A site built from β-strands and their flanking loops poses a double chemical problem. Backbone groups that give up water need new hydrogen-bond partners, while the side chains around them, here a mix of aliphatic, aromatic and charged, need compatible neighbours. The target was a sigma-54-dependent Fis family transcriptional regulator from Bordetella pertussis, possibly one domain of it, and the binder was an 85-residue minibinder.

Target sequence: KRCRRWRRRCRPASNAPGARSTAACRCCCSIWRDGPFVAVNCGALPESLIEAELFGYEPGAYTGARRLGARGRLREADGGVLFLDEIGDMPLALQTRLLRALQERMVQPLGADKAVPVNFGLVSATHRDLDAMIAAGEFRADLYYRLHDYAVPLPRLRERDDLRPFICAALRALDDTPAGLTLADDALDALAAYAWPGNYRQLRSVLRTLALFHPPGSLIHRHHLPAAIAAP

Starting binder: MSLDELIFLLEEAARGRNNLLPMLEGSPGFTIIIPFRHRDESFTLIMRNRGGRVEYDVRNNDSGRVYPFRRFRSLMRFLRRLERQ

Modelled complex:
Amino acid sequence: KRCRRWRRRCRPASNAPGARSTAACRCCCSIWRDGPFVAVNCGALPESLIEAELFGYEPGAYTGARRLGARGRLREADGGVLFLDEIGDMPLALQTRLLRALQERMVQPLGADKAVPVNFGLVSATHRDLDAMIAAGEFRADLYYRLHDYAVPLPRLRERDDLRPFICAALRALDDTPAGLTLADDALDALAAYAWPGNYRQLRSVLRTLALFHPPGSLIHRHHLPAAIAAP
Amino acid sequence: MSLDELIFLLEEAARGRNNLLPMLEGSPGFTIIIPFRHRDESFTLIMRNRGGRVEYDVRNNDSGRVYPFRRFRSLMRFLRRLERQ
Repeated sequence: KRCRRWRRRCRPASNAPGARSTAACRCCCSIWRDGPFVAVNCGALPESLIEAELFGYEPGAYTGARRLGARGRLREADGGVLFLDEIGDMPLALQTRLLRALQERMVQPLGADKAVPVNFGLVSATHRDLDAMIAAGEFRADLYYRLHDYAVPLPRLRERDDLRPFICAALRALDDTPAGLTLADDALDALAAYAWPGNYRQLRSVLRTLALFHPPGSLIHRHHLPAAIAAP
Repeated sequence: MSLDELIFLLEEAARGRNNLLPMLEGSPGFTIIIPFRHRDESFTLIMRNRGGRVEYDVRNNDSGRVYPFRRFRSLMRFLRRLERQ
């Protein structure tokens, strides 16, 4: 049976093999309350057709182009959701363009002089082992992280079992300050015992302040630390 | 995508109003990735079909903490609890 939607009819995009991008865009139209739901199967068509489908084109941008051009799926998804099925099948060149579009929130149609702003929620799906593809050079690591909205996952500071050496390394990594501060054992003990409710940003702020207000080569003791951290 | 939009998406999937869950459950090896935000924090929902068994992970991208679930109901209970916070 066909999937029925809020105000639109659509067909499920996904259970069939992705034979072609436009056929695979049969989507679950109920996903987004107030905006469009746009599905694209990245493995269904040759690279040039997927490129035109995603990014759109000006009239005459390539052989077979529609006389009036096309907006492209990313622009159609503006204000709604873009679903990228089989993202692992996307050719590397298009991965680069997709990454740019996600980072800048802009899309440049084929043959166009100017980029157009876009904003949409992203859902990605794949059967491929993206970690293995990254290792083989077939998938961009930076796109992988962007699909996850992924800063490197870091444990909370208070949960680290390497907190003491981590603090020392973080102090050394303050590239905009002269090196040479040393943490005395009492200061390091206090820093390692603190709960760090502000986590990594708080630690960086504290260390940067120490580097700013103490001469290069200074030995930092517990009484130099903020009162909340210095207190027993 | 916001947390309330994600909850809406998943509730519609549970009602059979979209194909996310059937695609996931019917496709061994399939992975679905959905980034979302709640307040000033960034999260990712990862749903995996590992040989017919579906697993759900919610990762707080700012802290690195991962909340695993084996049942959809448990995932939804967590997301609704998170929404109230």

All structures and binding outcomes were predictions from a modelled interface, not measurements.

At the start, the binder's first strand paired with a target strand, binder Thr31 and Ile33 making backbone hydrogen bonds to target Thr126 and Ser124, respectively. Its first two helices met aromatic target residues, including Trp32 and Phe83. Each trial altered the current lead, the best binder so far.

In trial 1, p.Ile33Arg + p.Arg37Lys severely undermined the predicted interaction. Both changes lay in the first strand, where Ile33 had rested against target His148 and Arg37 had grazed target Asp149. The variant could not be placed reliably, so its contacts were unknown. A long, charged side chain may have suited position 33 poorly, but neither change was tested alone.

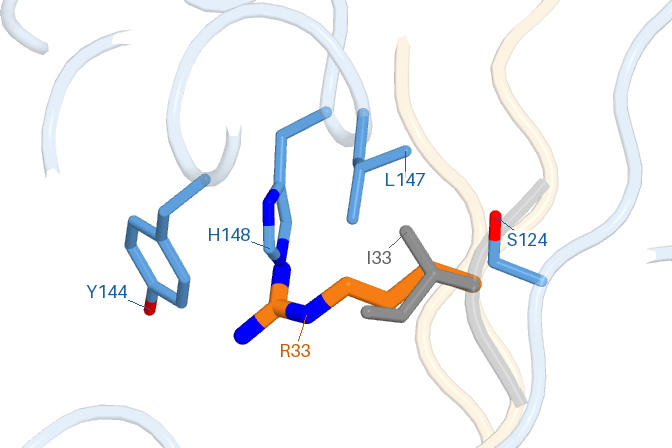
The p.Ile33Arg change on the earlier pose, with the old side chain gray, the new one orange, and target Ser124, Tyr144, Leu147 and His148 blue. Each close-up shows one of several predicted models, with close polar atoms joined by dashes; the text goes by what most predictions agree on, which may be fewer bonds.

Trial 2 placed p.Arg17Lys about level with the current lead in predicted binding. This loop arginine had only brushed target Arg4 and Ser30. Lysine kept the charge but found no lasting partner in a shifted pose, suggesting that those contacts mattered little.

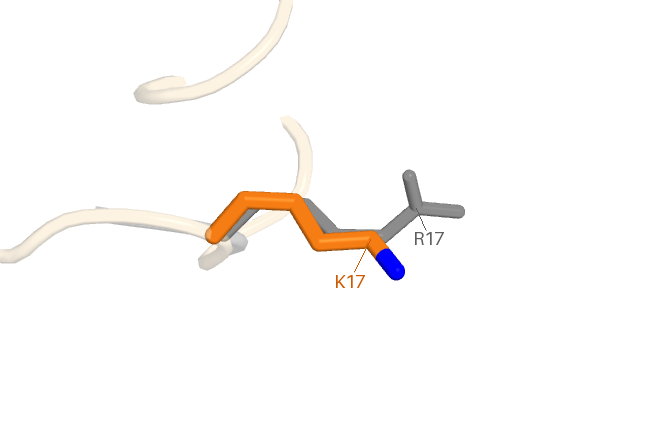
The p.Arg17Lys change, with the old binder laid onto the new pose and no target residue close enough to draw.

The variant in trial 3, p.Asn18Phe + p.Pro35Ser, was predicted to bind less strongly than the current lead. The pose shifted, the new loop phenylalanine reached target Phe37, and binder Leu20 met target Phe83. In the first strand, proline's packing against target His148 and Asp149 gave way to serine hydrogen bonds with the backbone of target Leu147, His148 and Asp149. These may not have repaid the lost packing and displaced water, although either change could have been responsible.

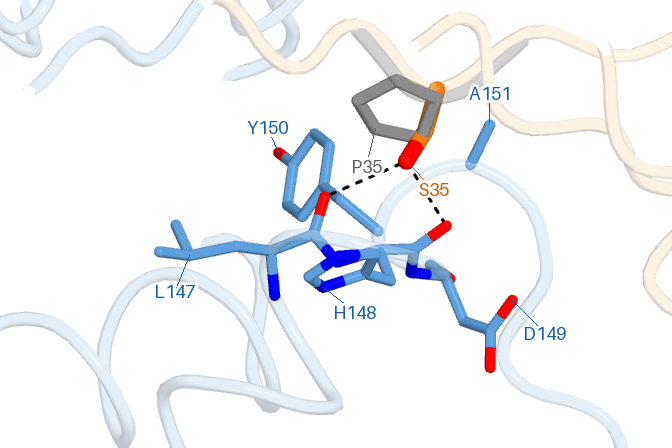
The p.Pro35Ser change beside target Leu147, His148, Asp149 and Tyr150.

With p.Met23Asn + p.Pro35His in trial 4, the modelled interaction was greatly weakened. Met23, in the binder's second helix, had lain against target Phe83, and binder Pro35 against target His148 and Asp149. No dependable pose emerged. Making both nonpolar contacts more polar was a plausible cause, with the share of each unknown.

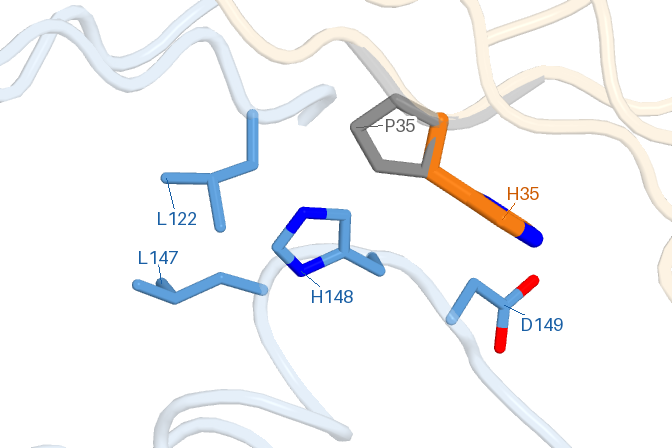
The p.Pro35His change on the earlier pose, with target Leu122, Leu147, His148 and Asp149.

The calculation in trial 5 put p.Ile33Thr far below the current lead. Threonine retained the backbone bond to target Ser124 and the contact with target His148, while the pose moved and binder Asn61 reached target Tyr150. These contacts did not explain the loss. Both residues are β-branched, so isoleucine's larger nonpolar surface may have been what counted.

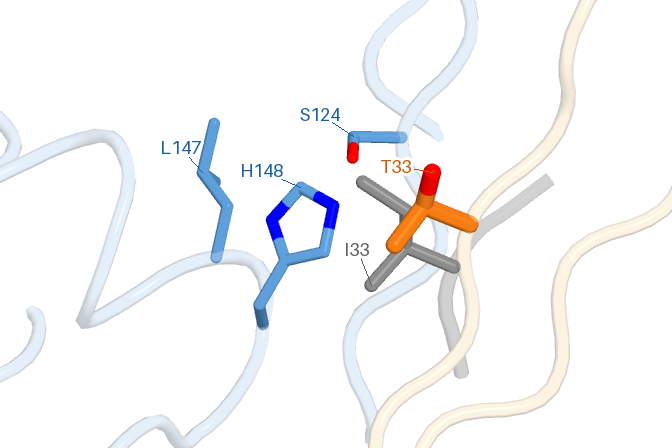
The p.Ile33Thr change beside target Ser124, Leu147 and His148.

In trial 6, the p.Phe30Lys variant was predicted to bind far more strongly, and it became the current lead. This first-strand phenylalanine had covered target Ala125, Thr126 and His127. Lysine still lay against Ala125 and His127, and added salt bridges to target Asp85 and Glu86. Its methylene chain probably preserved useful packing while delivering a positive charge to the acidic pair. As the pose adjusted, binder Asn18 met target Phe37 and binder Asn61 met target Tyr150, while binder Ser42 lost a hydrogen bond to target Asp149.

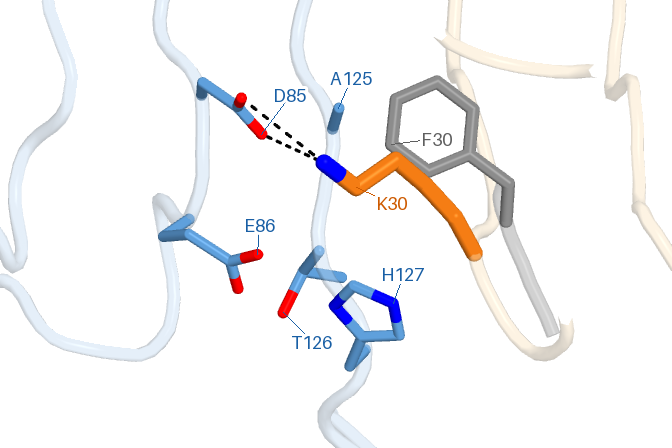
The p.Phe30Lys change among target Asp85, Glu86, Ala125, Thr126 and His127.

Owing to p.Pro35Tyr + p.Asn61Tyr, predicted binding fell sharply in trial 7. Binder position 35 exchanged contacts with target Leu147 and His148 for Tyr150, keeping Asp149. Loop position 61 lost its hydrogen bond to the target His148 backbone and leaned on that residue instead. Binder Arg37 and Ser42 also lost polar links to target Asp149, and binder Arg59 left target Tyr150. The bulky rings may have crowded this network.

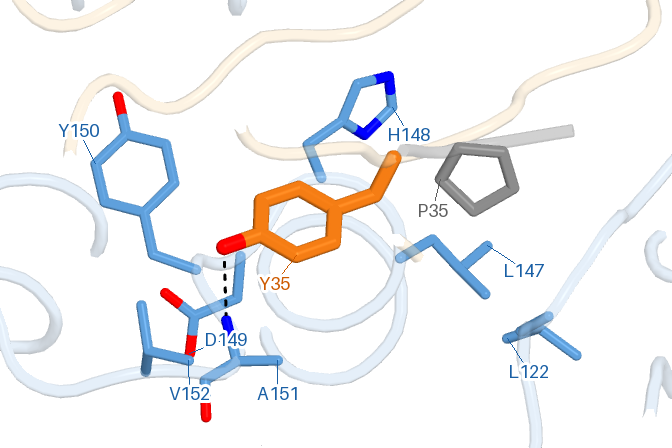
The p.Pro35Tyr change beside target Leu122 and Leu147 through Val152.

Modelling in trial 8 ranked p.Glu5Asp + p.Phe8Asp about even with the current lead. In the binder's first helix, Asp5 still touched target Trp32 but lacked glutamate's hydrogen bond. Position 8 traded packing against target Trp32 and Arg33 for a salt bridge to that arginine. Gains and losses may have cancelled in the shifted pose, and neither change was kept.

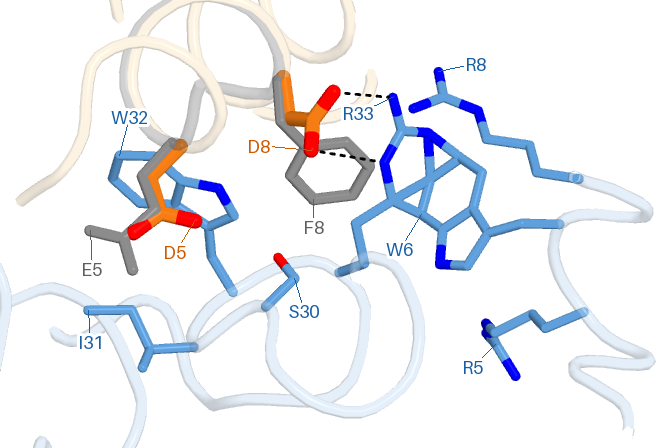
The p.Glu5Asp + p.Phe8Asp changes near target Trp6, Ile31, Trp32 and Arg33.

The p.Glu5Gln + p.Arg71Ser variant of trial 9 was expected to bind more strongly, and both changes were carried forward. Binder position 5 gave up its hydrogen bond and packing with target Trp32 and merely skimmed target Asp34. Loop position 71 had no stable contact before or after. Binder Ser42 regained its hydrogen bond to target Asp149, but that had also happened in trial 8 without net benefit. The contacts left the gain unexplained, and neither change could take sole credit.

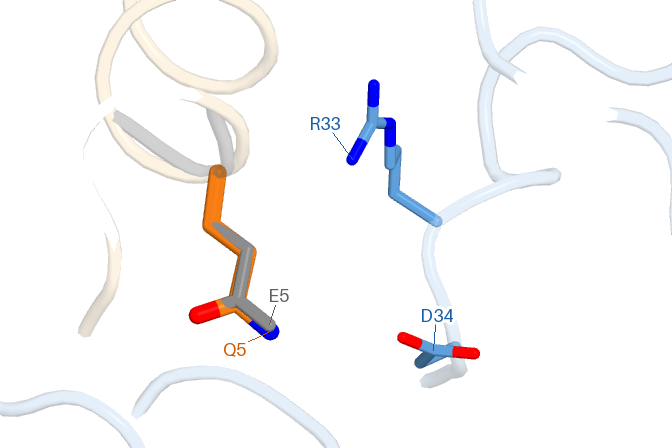
The p.Glu5Gln change near target Arg33 and Asp34.

In trial 10, p.Ile33Asn heavily undermined the computed interaction. The pose moved, yet the backbone bond to target Ser124 and the contact with target His148 survived, as they had with threonine. Every polar or charged replacement here had accompanied a large loss, suggesting that strand pairing needed a hydrophobic side chain to support it.

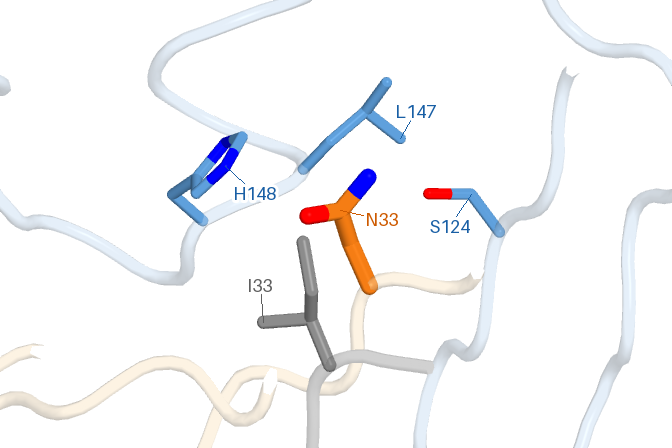
The p.Ile33Asn change beside target Ser124, Leu147 and His148.

Trial 11 placed p.Leu3Ile roughly level with the current lead in predicted binding. Neither isomer made a persistent target contact from this first-helix position, so moving the side-chain branch apparently mattered little.

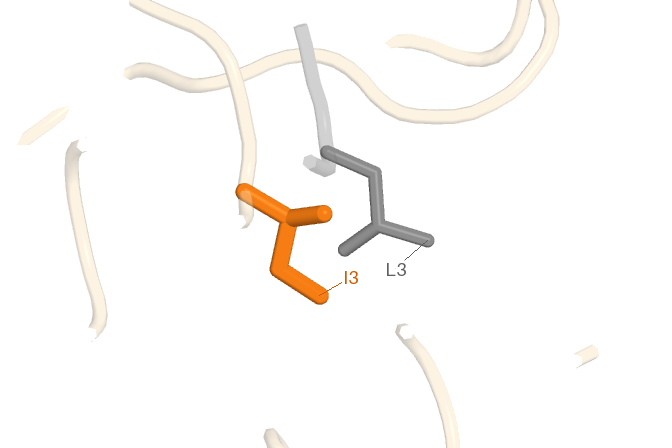
The p.Leu3Ile change, with no target residue close enough to draw.

The variant in trial 12, p.Asp57Asn, was modelled as binding about as strongly as the current lead. This third-strand position had no steady target partner in either form, and its negative charge seemed dispensable.

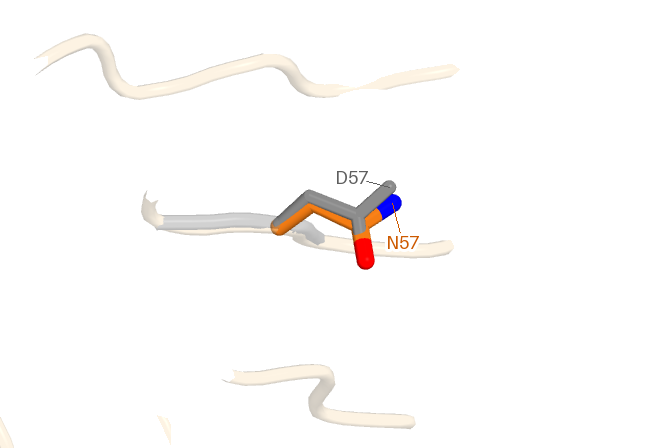
The p.Asp57Asn change, with no target residue within drawing range.

After p.Leu20Lys in trial 13, predicted binding strength was essentially undisturbed. This second-helix position moved from target Phe83 to Phe37 and Ala39. In the new pose, binder Pro22 replaced Met23 against target Phe83, while binder Lys30 lost its links to target Glu86 and Ala125. Fresh contacts, including binder Met1 with target Val81, may have compensated. The change was not kept.

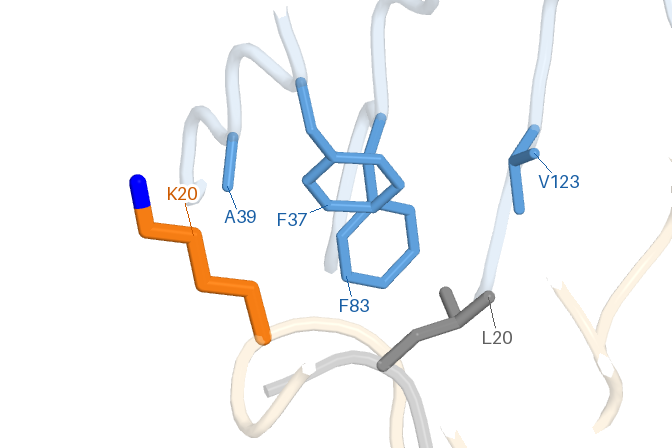
The p.Leu20Lys change among target Phe37, Ala39, Phe83 and Val123.

The prediction for trial 14 set p.Glu12Asn about level with the current lead. The first-helix glutamate had only grazed target Ile31, and asparagine held no lasting contact, so there was probably little to lose.

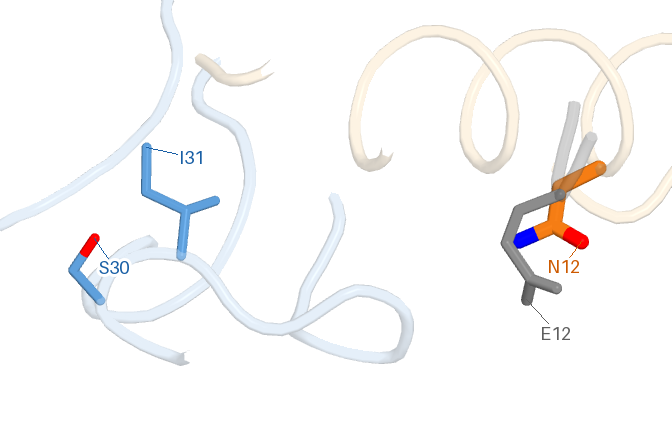
The p.Glu12Asn change near target Ser30 and Ile31.

In trial 15, the p.Gly29His + p.Thr31Ser variant was predicted to bind less strongly than the current lead. Despite a shifted pose, binder position 29 still brushed target Thr126 and His127, and position 31 kept its backbone bond to Thr126. The contacts offered no explanation. Losing glycine's flexibility or threonine's preference for extended structure might have unsettled the first strand.

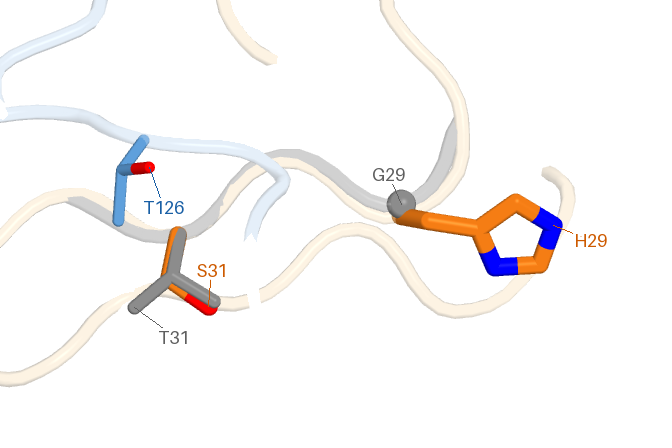
The p.Gly29His + p.Thr31Ser changes beside target Thr126.

With p.Asp62Leu in trial 16, the modelled interaction stayed about as strong. The loop aspartate had made only glancing contact with target Arg201, which leucine lost as the pose moved. These opposite charges had apparently contributed little.

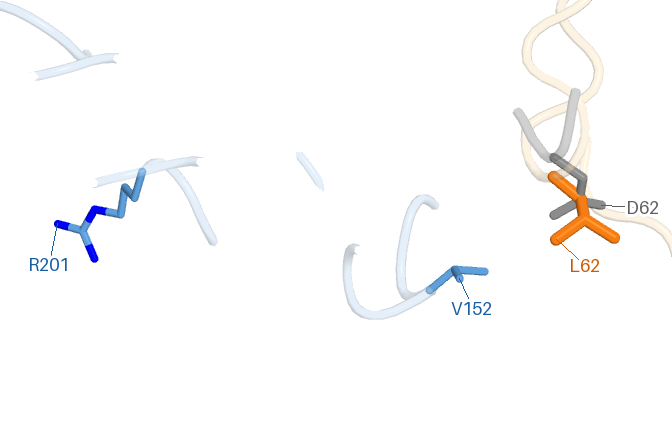
The p.Asp62Leu change near target Val152 and Arg201.

The best design overall came from trial 9 and carried p.Glu5Gln + p.Phe30Lys + p.Arg71Ser. It had a confidently modelled interface and was predicted to bind far better than the start.

Final binder: MSLDQLIFLLEEAARGRNNLLPMLEGSPGKTIIIPFRHRDESFTLIMRNRGGRVEYDVRNNDSGRVYPFRSFRSLMRFLRRLERQ

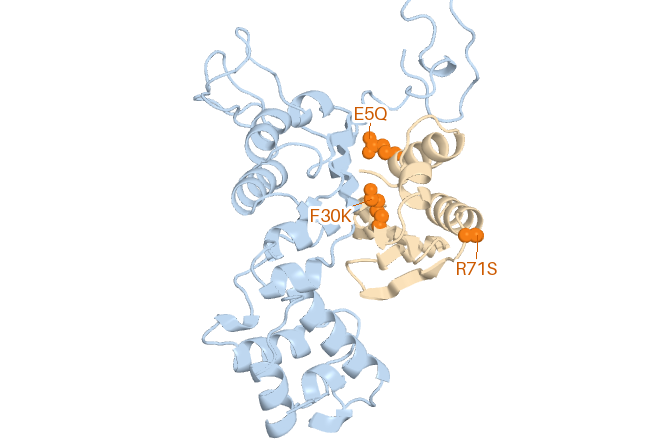
The final complex, with the target pale blue, the binder pale orange and the side chains of p.Glu5Gln + p.Phe30Lys + p.Arg71Ser as orange spheres.

The predictions favoured a binder whose first strand paired with target Ser124 and Thr126, with hydrophobic isoleucine at position 33 against target His148 and lysine at position 30 reaching target Asp85 and Glu86. They favoured retaining compact Pro35 and the polar binder residues Arg37, Ser42, Thr44, Arg59 and Asn61 around target His148 through Tyr150. Binder Leu20 and Met23 supplied nonpolar packing against target Phe83, although that patch tolerated rearrangement, and Gln5 and Ser71 were favoured as a pair. The clearest thing to avoid was a polar side chain at binder position 33. On the weaker evidence of paired changes, the predictions also discouraged replacing Pro35, making position 23 polar, putting a large ring at 61, or altering Gly29 and Thr31 together.